# Shaping a minibinder for a UrcA family protein

The starting design is a 65-residue minibinder that lays two helices against its target, a UrcA family protein from Pseudomonadaceae.

Target sequence: MKMYLVPVSLTVSMMAPGALAGAGAISGASGHPAVLQLQAHTLSLQQLLEQPLDQSALSRLEDLSYQLESDLLQLGSPAAPVADPLESLHRAVEHCDASEVKRCAGLYLAAARRWLSGLA

Starting binder sequence: SDDEEDEAEYEAFKAQLQAQMDATLASAPPELRAYYADRMRGQLRLNLRMMKRRIRERRRRRRQQ

Predicted starting complex, target first:
């Protein structure tokens, strides 16, 4: 079998526009599957930061950052306040800068906690 | 060189994803194209980011041999 680029299908699998909008959506929005996924992945990031950021930890953190980016893509514009801190975290990981990763991850956690609290 | 092959692989992957996006948008309802384009660009960026990581790790392993 020859090695080739396996196409990753670009899927348009989106939360419906406005699913998190509206006053009544706050309690329902906190139970939405995409919100629960973001919450779980954010907890995993927090737990990972409680360990030394060696090469293995940085690799796992990079995987989490992709999972978080995927979560934000499903949530769309309502989660925009979390997107900028996540982008900074991605850049720090790409540069393999452990101290910057720790700083950016802390900023991400603060933004994510604030955003998730607003849904409750 | 191995680095030139890595760059060609990345560019081929990017072109493939852009072609998939273009084809999908061409068949999408016109009123949803801007919405789909925005979402698909995010997915494209994520996939390219993961390919760059894959290439970066491959290069690291080569330097360690």
């Amino acid at each position: 079998m020859k090695m080739y680029l396996v196409p990753v299908s670009l899927t348009v699998s989106m939360m419906a526009p406005g699913a998190l909008a509206g006053a009544g959506a706050i309690s329902g929005a906190s139970g939405h599957p995409a919100v629960l996924q973001l919450q779980a992945h954010t907890l995993s990031l927090q737990q990972l930061l409680e360990q030394p950021l060696d090469q293995s930890a940085l690799s796992r953190l990079e995987d989490l950052s992709y999972q978080l980016e995927s979560d934000l893509l499903q949530l769309g514009s309502p989660a925009a306040p979390v997107a900028d801190p996540l982008e900074s975290l991605h850049r720090a990981v790409e540069h393999c800068d452990a101290s910057e990763v720790k700083r950016c991850a802390g900023l991400y956690l603060a933004a994510a906690r604030r955003w998730l609290s607003g849904l409750a | 060189s191995d680095d030139e092959e890595d760059e060609a692989e990345y560019e081929a992957f990017k072109a493939q994803l852009q072609a998939q996006m273009d084809a999908t948008l061409a068949s999408a309802p016109p009123e949803l194209r801007a919405y789909y384009a925005d979402r698909m660009r995010g997915q494209l960026r994520l996939n390219l980011r993961m390919m760059k990581r894959r290439i970066r790790e491959r290069r690291r392993r080569r330097r360690q041999q």

The binder's helix 1 and the early part of helix 2 follow a largely hydrophobic target loop running from L5 to P17. Farther along, helix 2 crosses the target's helices, covering target Y66 and pairing arginines with target E62, D63, E69, E87 and E94. All structures and binding effects here are computed predictions, not laboratory measurements.

## Round 1: N47E and R49K

Q: How do N47E and R49K, both in helix 2, affect the favourability of binding?

A: It is predicted to go up. Binder N47 only grazes target V8 and L10, whereas E47 rests against V8. Binder K49 keeps arginine's salt bridges to target E69 and E87 but gives up contact with Y66, H90 and E94. Neither edit can be credited alone, and both enter the baseline, the best design so far.

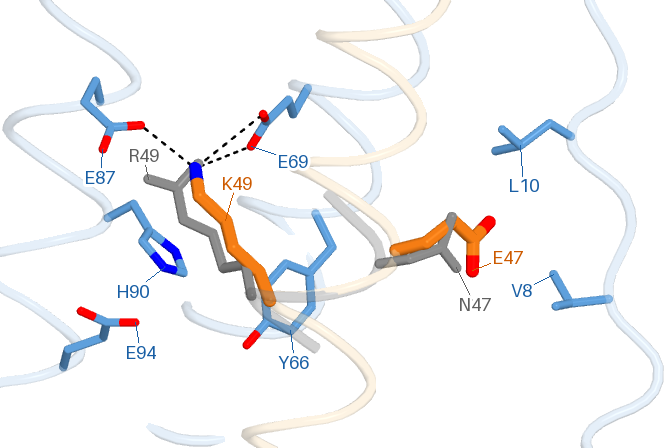
N47E and R49K near target V8, L10, E69 and E87, with old side chains gray, new ones orange and target residues blue. Throughout, dashed lines are the polar contacts of just the one model drawn; the text counts only contacts that most of the models share.

## Round 2: L46Y

Q: How does L46Y change affinity for the target?

A: It is predicted to lower it sharply. Binder L46, midway along helix 2, nestles among target Y66, E69, S70 and L73. With tyrosine, the binder cannot be placed reliably, perhaps because this niche has no room for a larger, polar-tipped ring. L46 stays.

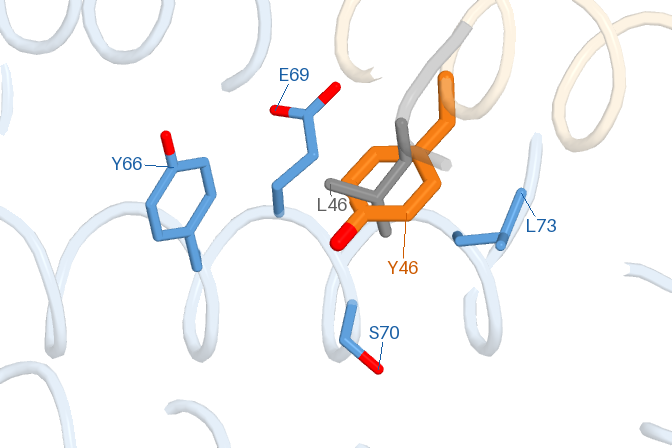
L46Y beside target Y66, E69, S70 and L73.

## Round 3: L32Y

Q: Would the L32Y variant be a stronger or a weaker candidate for binding?

A: Neither; it seems equivalent in the prediction. Early in helix 2, leucine merely brushes target P17, while tyrosine packs against it. Aromatic rings often suit proline, but this contact brings no clear benefit, so L32 remains.

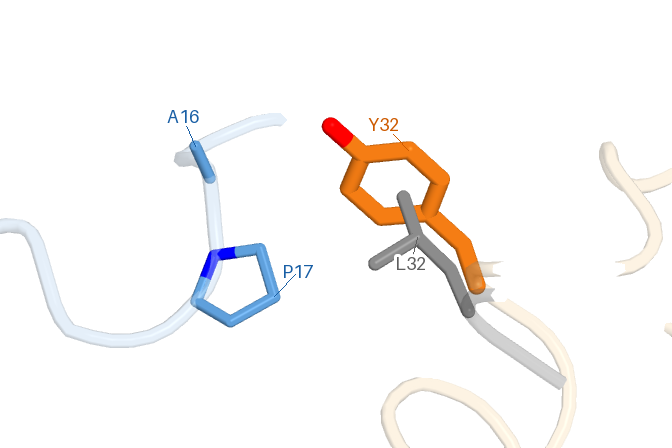
L32Y beside target A16 and P17.

## Round 4: E47Q

Q: Is the E47Q variant likely to gain or lose affinity?

A: Likely neither; predicted affinity holds. Glutamine trades packing on target V8 for a glancing contact with V6, and binder R39 loses a hydrogen bond to the target's Q74 backbone. A negative charge at binder position 47 appears dispensable, though the baseline keeps E47.

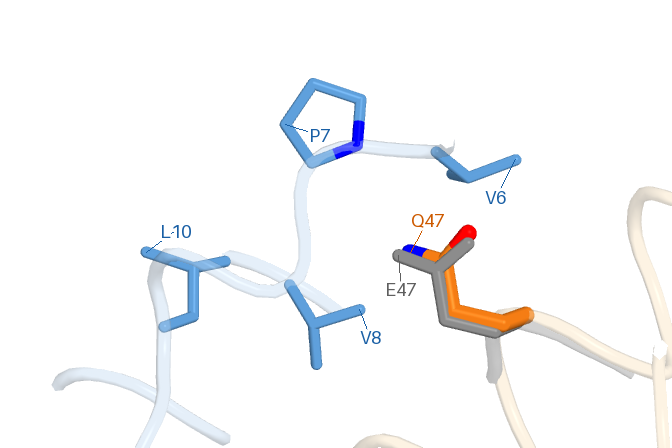
E47Q near target V6, P7, V8 and L10.

## Round 5: K49A

Q: Is K49A likely to make the binder stickier toward the target?

A: No, it is predicted to be far less sticky. Binder K49 forms salt bridges with target E69 and E87, and the alanine variant has no dependable bound arrangement. These glutamates probably need a long, positively charged partner. K49 is retained.

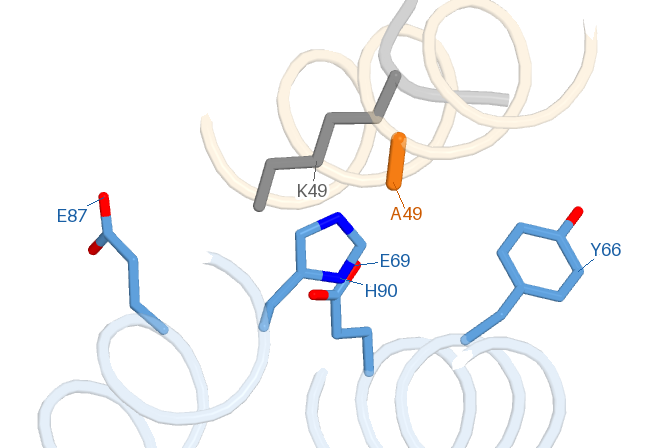
K49A near target Y66, E69, E87 and H90.

## Round 6: R53K

Q: If R53K is introduced in helix 2, does binding go down?

A: No, predicted binding goes up. Lysine keeps the salt bridge to target D63, the hydrogen bond to S59's side chain and the packing against E62 and Y66. It loses the E62 salt bridge and the S59 backbone bond, but now packs against S59.

Elsewhere, binder K49 gains packing and a backbone hydrogen bond with target Y66, binder R60 meets target Q55, and binder R45 loses its bridge to target E69. The slimmer lysine may let the helix settle better. R53K joins the baseline.

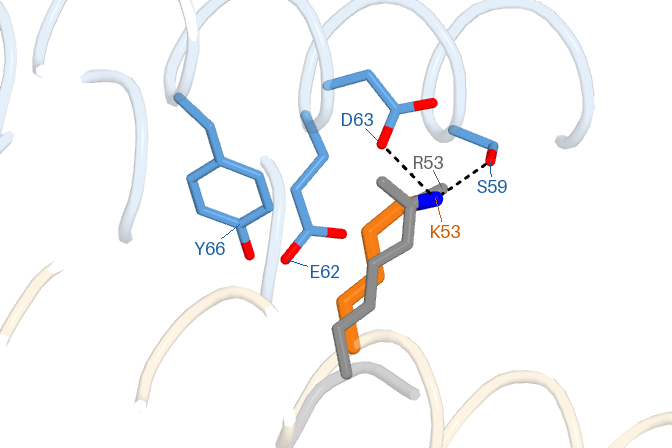
R53K among target S59, E62, D63 and Y66.

## Round 7: R56I

Q: What does R56I do to the favourability of binding?

A: It goes down steeply in the prediction. Binder R56, late in helix 2, forms a salt bridge with target E62. Isoleucine cannot supply that charge, which may be why no trustworthy complex emerges. R56 stays.

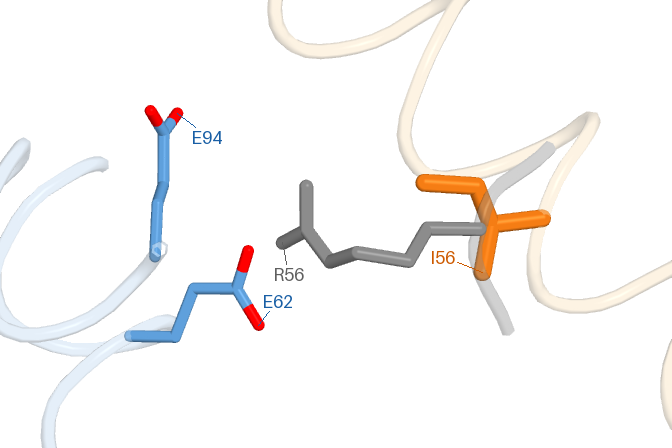
R56I near target E62 and E94.

## Round 8: R60W

Q: How does R60W change affinity?

A: It is expected to leave it about unchanged. Near the end of helix 2, R60 leans on target Q55, whereas tryptophan finds no lasting partner. Binder R45 regains its bridge to target E69. The Q55 contact looks expendable, but the edit is not carried forward.

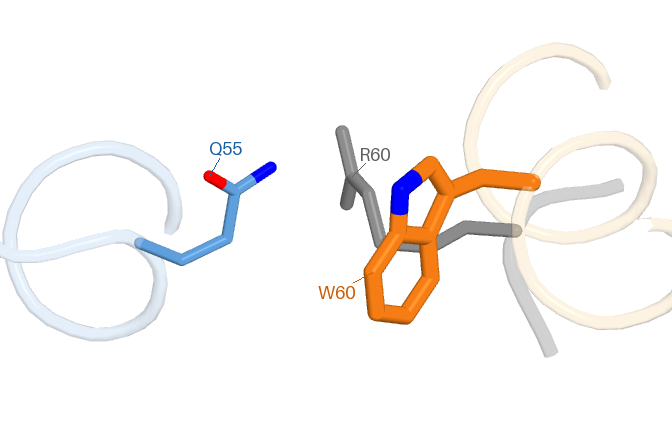
R60W near target Q55.

## Round 9: L17W and L46Y

Q: Would L17W with L46Y make a stronger or a weaker candidate?

A: Much weaker, the prediction suggests. Binder L17 in helix 1 lies against target V8 and L10, while binder L46 sits among target Y66, E69, S70 and L73. With both enlarged, the binder's placement is uncertain. L46Y fares similarly alone, so little can be concluded about L17W. Neither is kept.

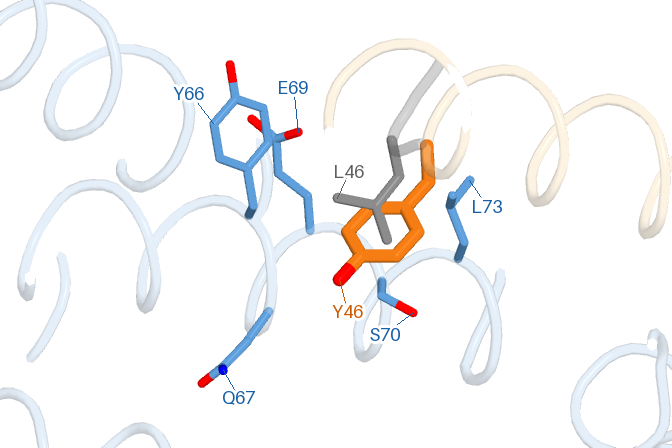
L46Y among target Y66, Q67, E69, S70 and L73.

## Round 10: K49Y and Q64D

Q: Is a variant with K49Y and Q64D likely to gain or lose affinity?

A: It is predicted to lose a great deal, and no convincing bound structure appears. Binder K49 bridges target E69 and E87 and contacts Y66 and H90, while binder Q64, at the tip of helix 2, has no stable partner. Given K49A, the lost positive charge is a plausible cause, though Q64D could contribute. The baseline stands.

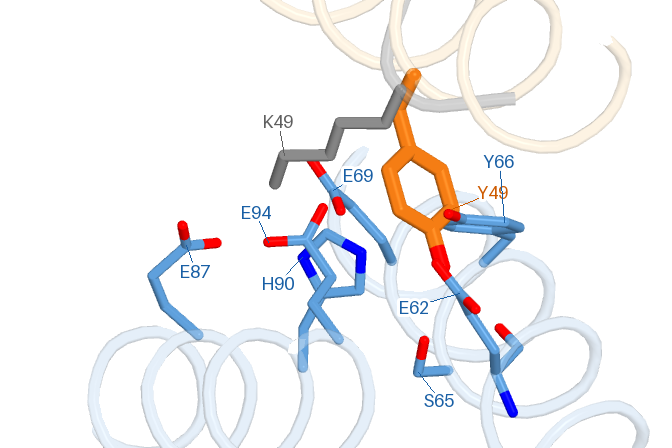
K49Y, laid onto the earlier design's pose, near target Y66, E69, E87 and H90.

## Round 11: M40F

Q: Is M40F likely to make the binder stickier?

A: No, modelled binding is about unchanged. In helix 2, M40 packs against target L10 and V12, while the stiffer phenylalanine only skims L10. Binder Q43 loses its bond to the target's T11 backbone, and binder R45 regains its bridge to target E69, possibly compensating. M40 remains.

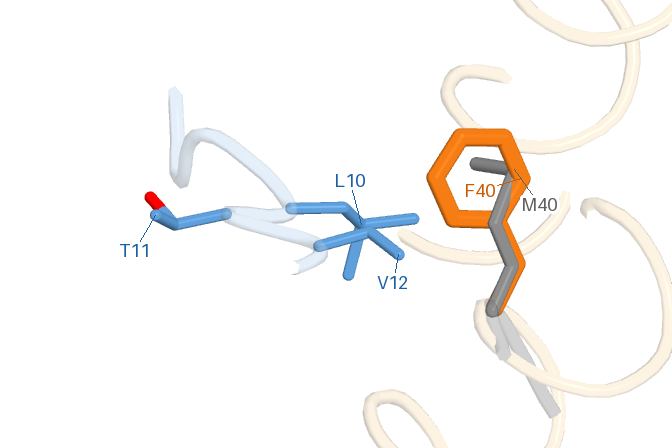
M40F beside target L10, T11 and V12.

## Round 12: F13L and Q20V

Q: If F13L and Q20V are introduced in helix 1, does binding go down?

A: Yes, predicted binding drops. Binder L13 loses phenylalanine's contact with target V8. Binder V20 packs against target V6 and L10 but cannot make glutamine's hydrogen bonds to the V8 and L10 backbone. Binder E47 picks up target P7, while binder Q43 loses its bond to the target's T11 backbone. A looser hold on the loop may be responsible, but the edits cannot be separated. Both are dropped.

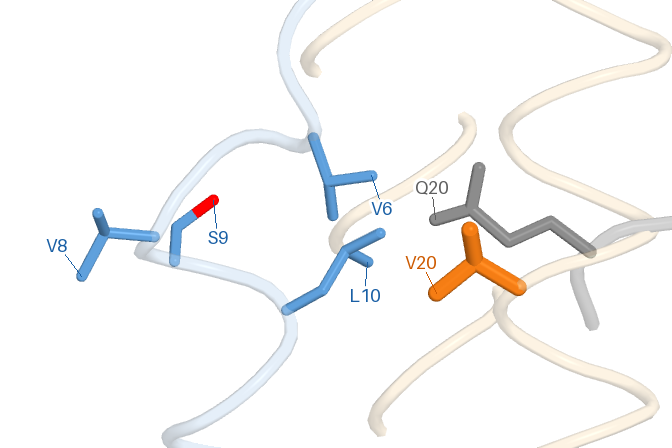
Q20V beside target V6, V8, S9 and L10.

## Round 13: R39M and E47Q

Q: How is the favourability of binding affected by R39M and E47Q in helix 2?

A: It is computed to go down. Binder position 39 swaps a hydrogen bond to the target's L73 backbone for packing on V12. Binder position 47 leaves target V8 and scarcely reaches L10. Packing also disappears between binder Q43 and target L10, and between binder L46 and target L73. Since E47Q alone is neutral on an earlier baseline, R39M is the likelier cause. Neither is adopted.

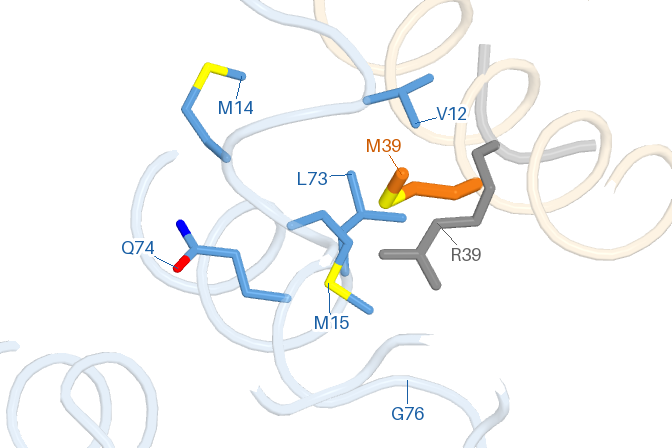
R39M near target V12, M14, L73 and Q74.

## Round 14: M50K

Q: How does M50K, in helix 2, change affinity?

A: It is predicted to raise it. Lysine lies against target Y66 as methionine does, and binder Q43 loses its packing on target L10, so the contacts do not explain the gain. Extra positive charge may suit the acidic surroundings, although no new salt bridge appears. M50K joins the baseline.

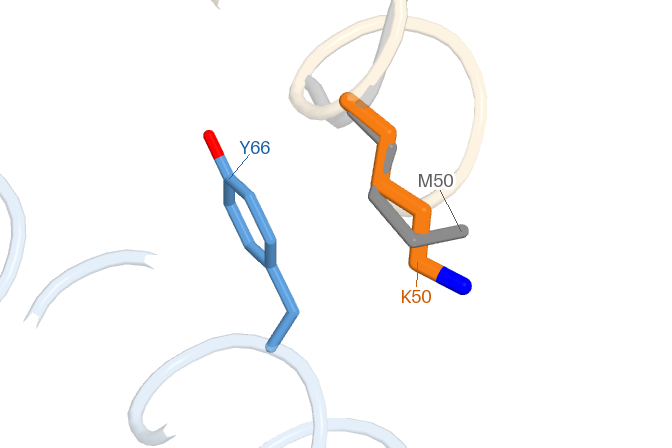
M50K beside target Y66.

## Round 15: Q43M

Q: Would Q43M make a stronger or a weaker candidate?

A: Neither; the two are modelled as about equivalent. In helix 2, Q43 hydrogen-bonds to the backbone and side chain of target T11 and touches M14. Methionine instead packs against target L10 and T11, perhaps an even exchange of polar for nonpolar contact. Q43 stays.

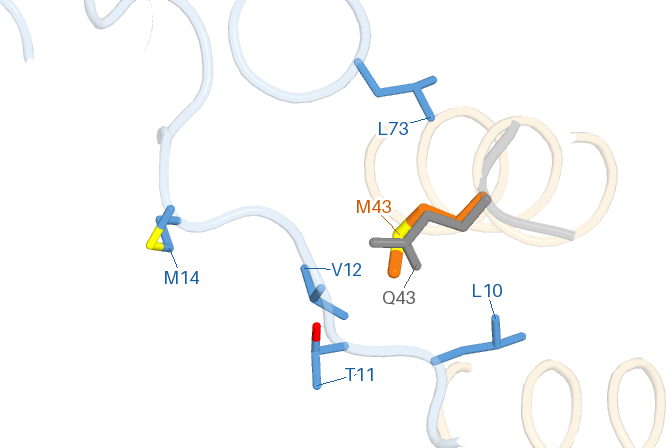
Q43M near target L10, T11, V12 and M14.

## Round 16: Y35E

Q: Is the Y35E variant likely to gain or lose affinity?

A: Likely neither; affinity is expected to hold. Early in helix 2, glutamate preserves tyrosine's packing on target P17 but not its hydrogen bond to the M15 backbone. Binder R39 also loses its bond to the target's L73 backbone, so neither bond seems essential. The baseline keeps Y35.

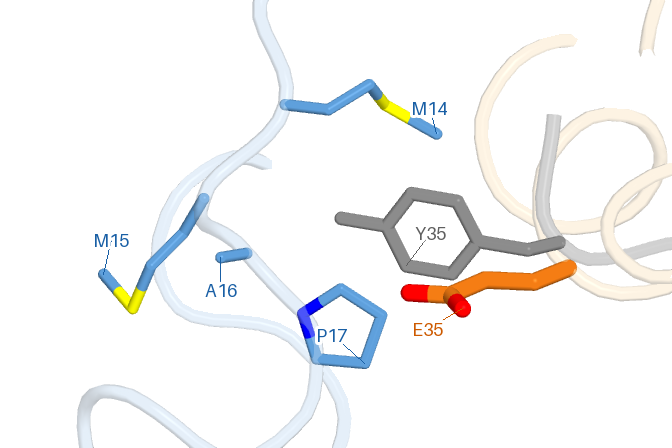
Y35E beside target M14, M15, A16 and P17.

## What this target wants from a binder

The best design carries N47E, R49K, M50K and R53K. It is predicted to bind far better than the start, and its interface is modelled with confidence.

Final binder sequence: SDDEEDEAEYEAFKAQLQAQMDATLASAPPELRAYYADRMRGQLRLELKKMKKRIRERRRRRRQQ

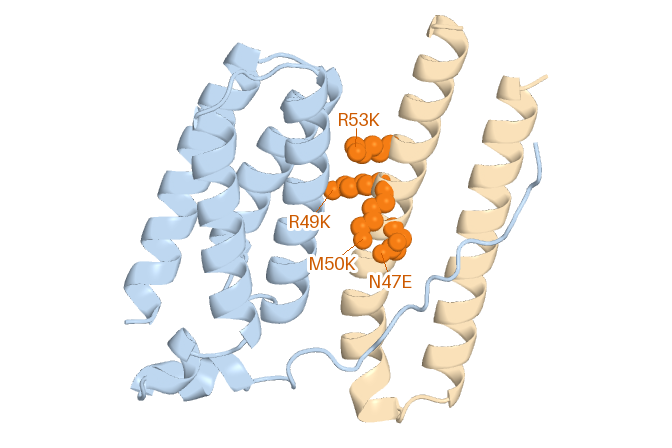
The final complex, with the target pale blue, the binder pale orange and side chains that differ from the start as orange spheres.

The predictions favor a positively charged face on helix 2, set against the acidic surface around target Y66. On the binder, that means lysine at 49 for target E69 and E87, lysine at 50 against target Y66, lysine rather than arginine at 53 for target S59 and D63, and arginine at 56 for target E62. Binder position 46 is better served by compact, nonpolar leucine than by tyrosine.

Near the target's loop, the predictions favor keeping the binder's aromatic F13 and hydrogen-bonding Q20 and R39, though that evidence comes from paired edits. Binder positions 32, 35, 40, 43, 47 and 60 tolerate the single substitutions tried, with no clear gain. The changes most worth avoiding are a bulky ring at 46 and the loss of positive charge at 49 or 56.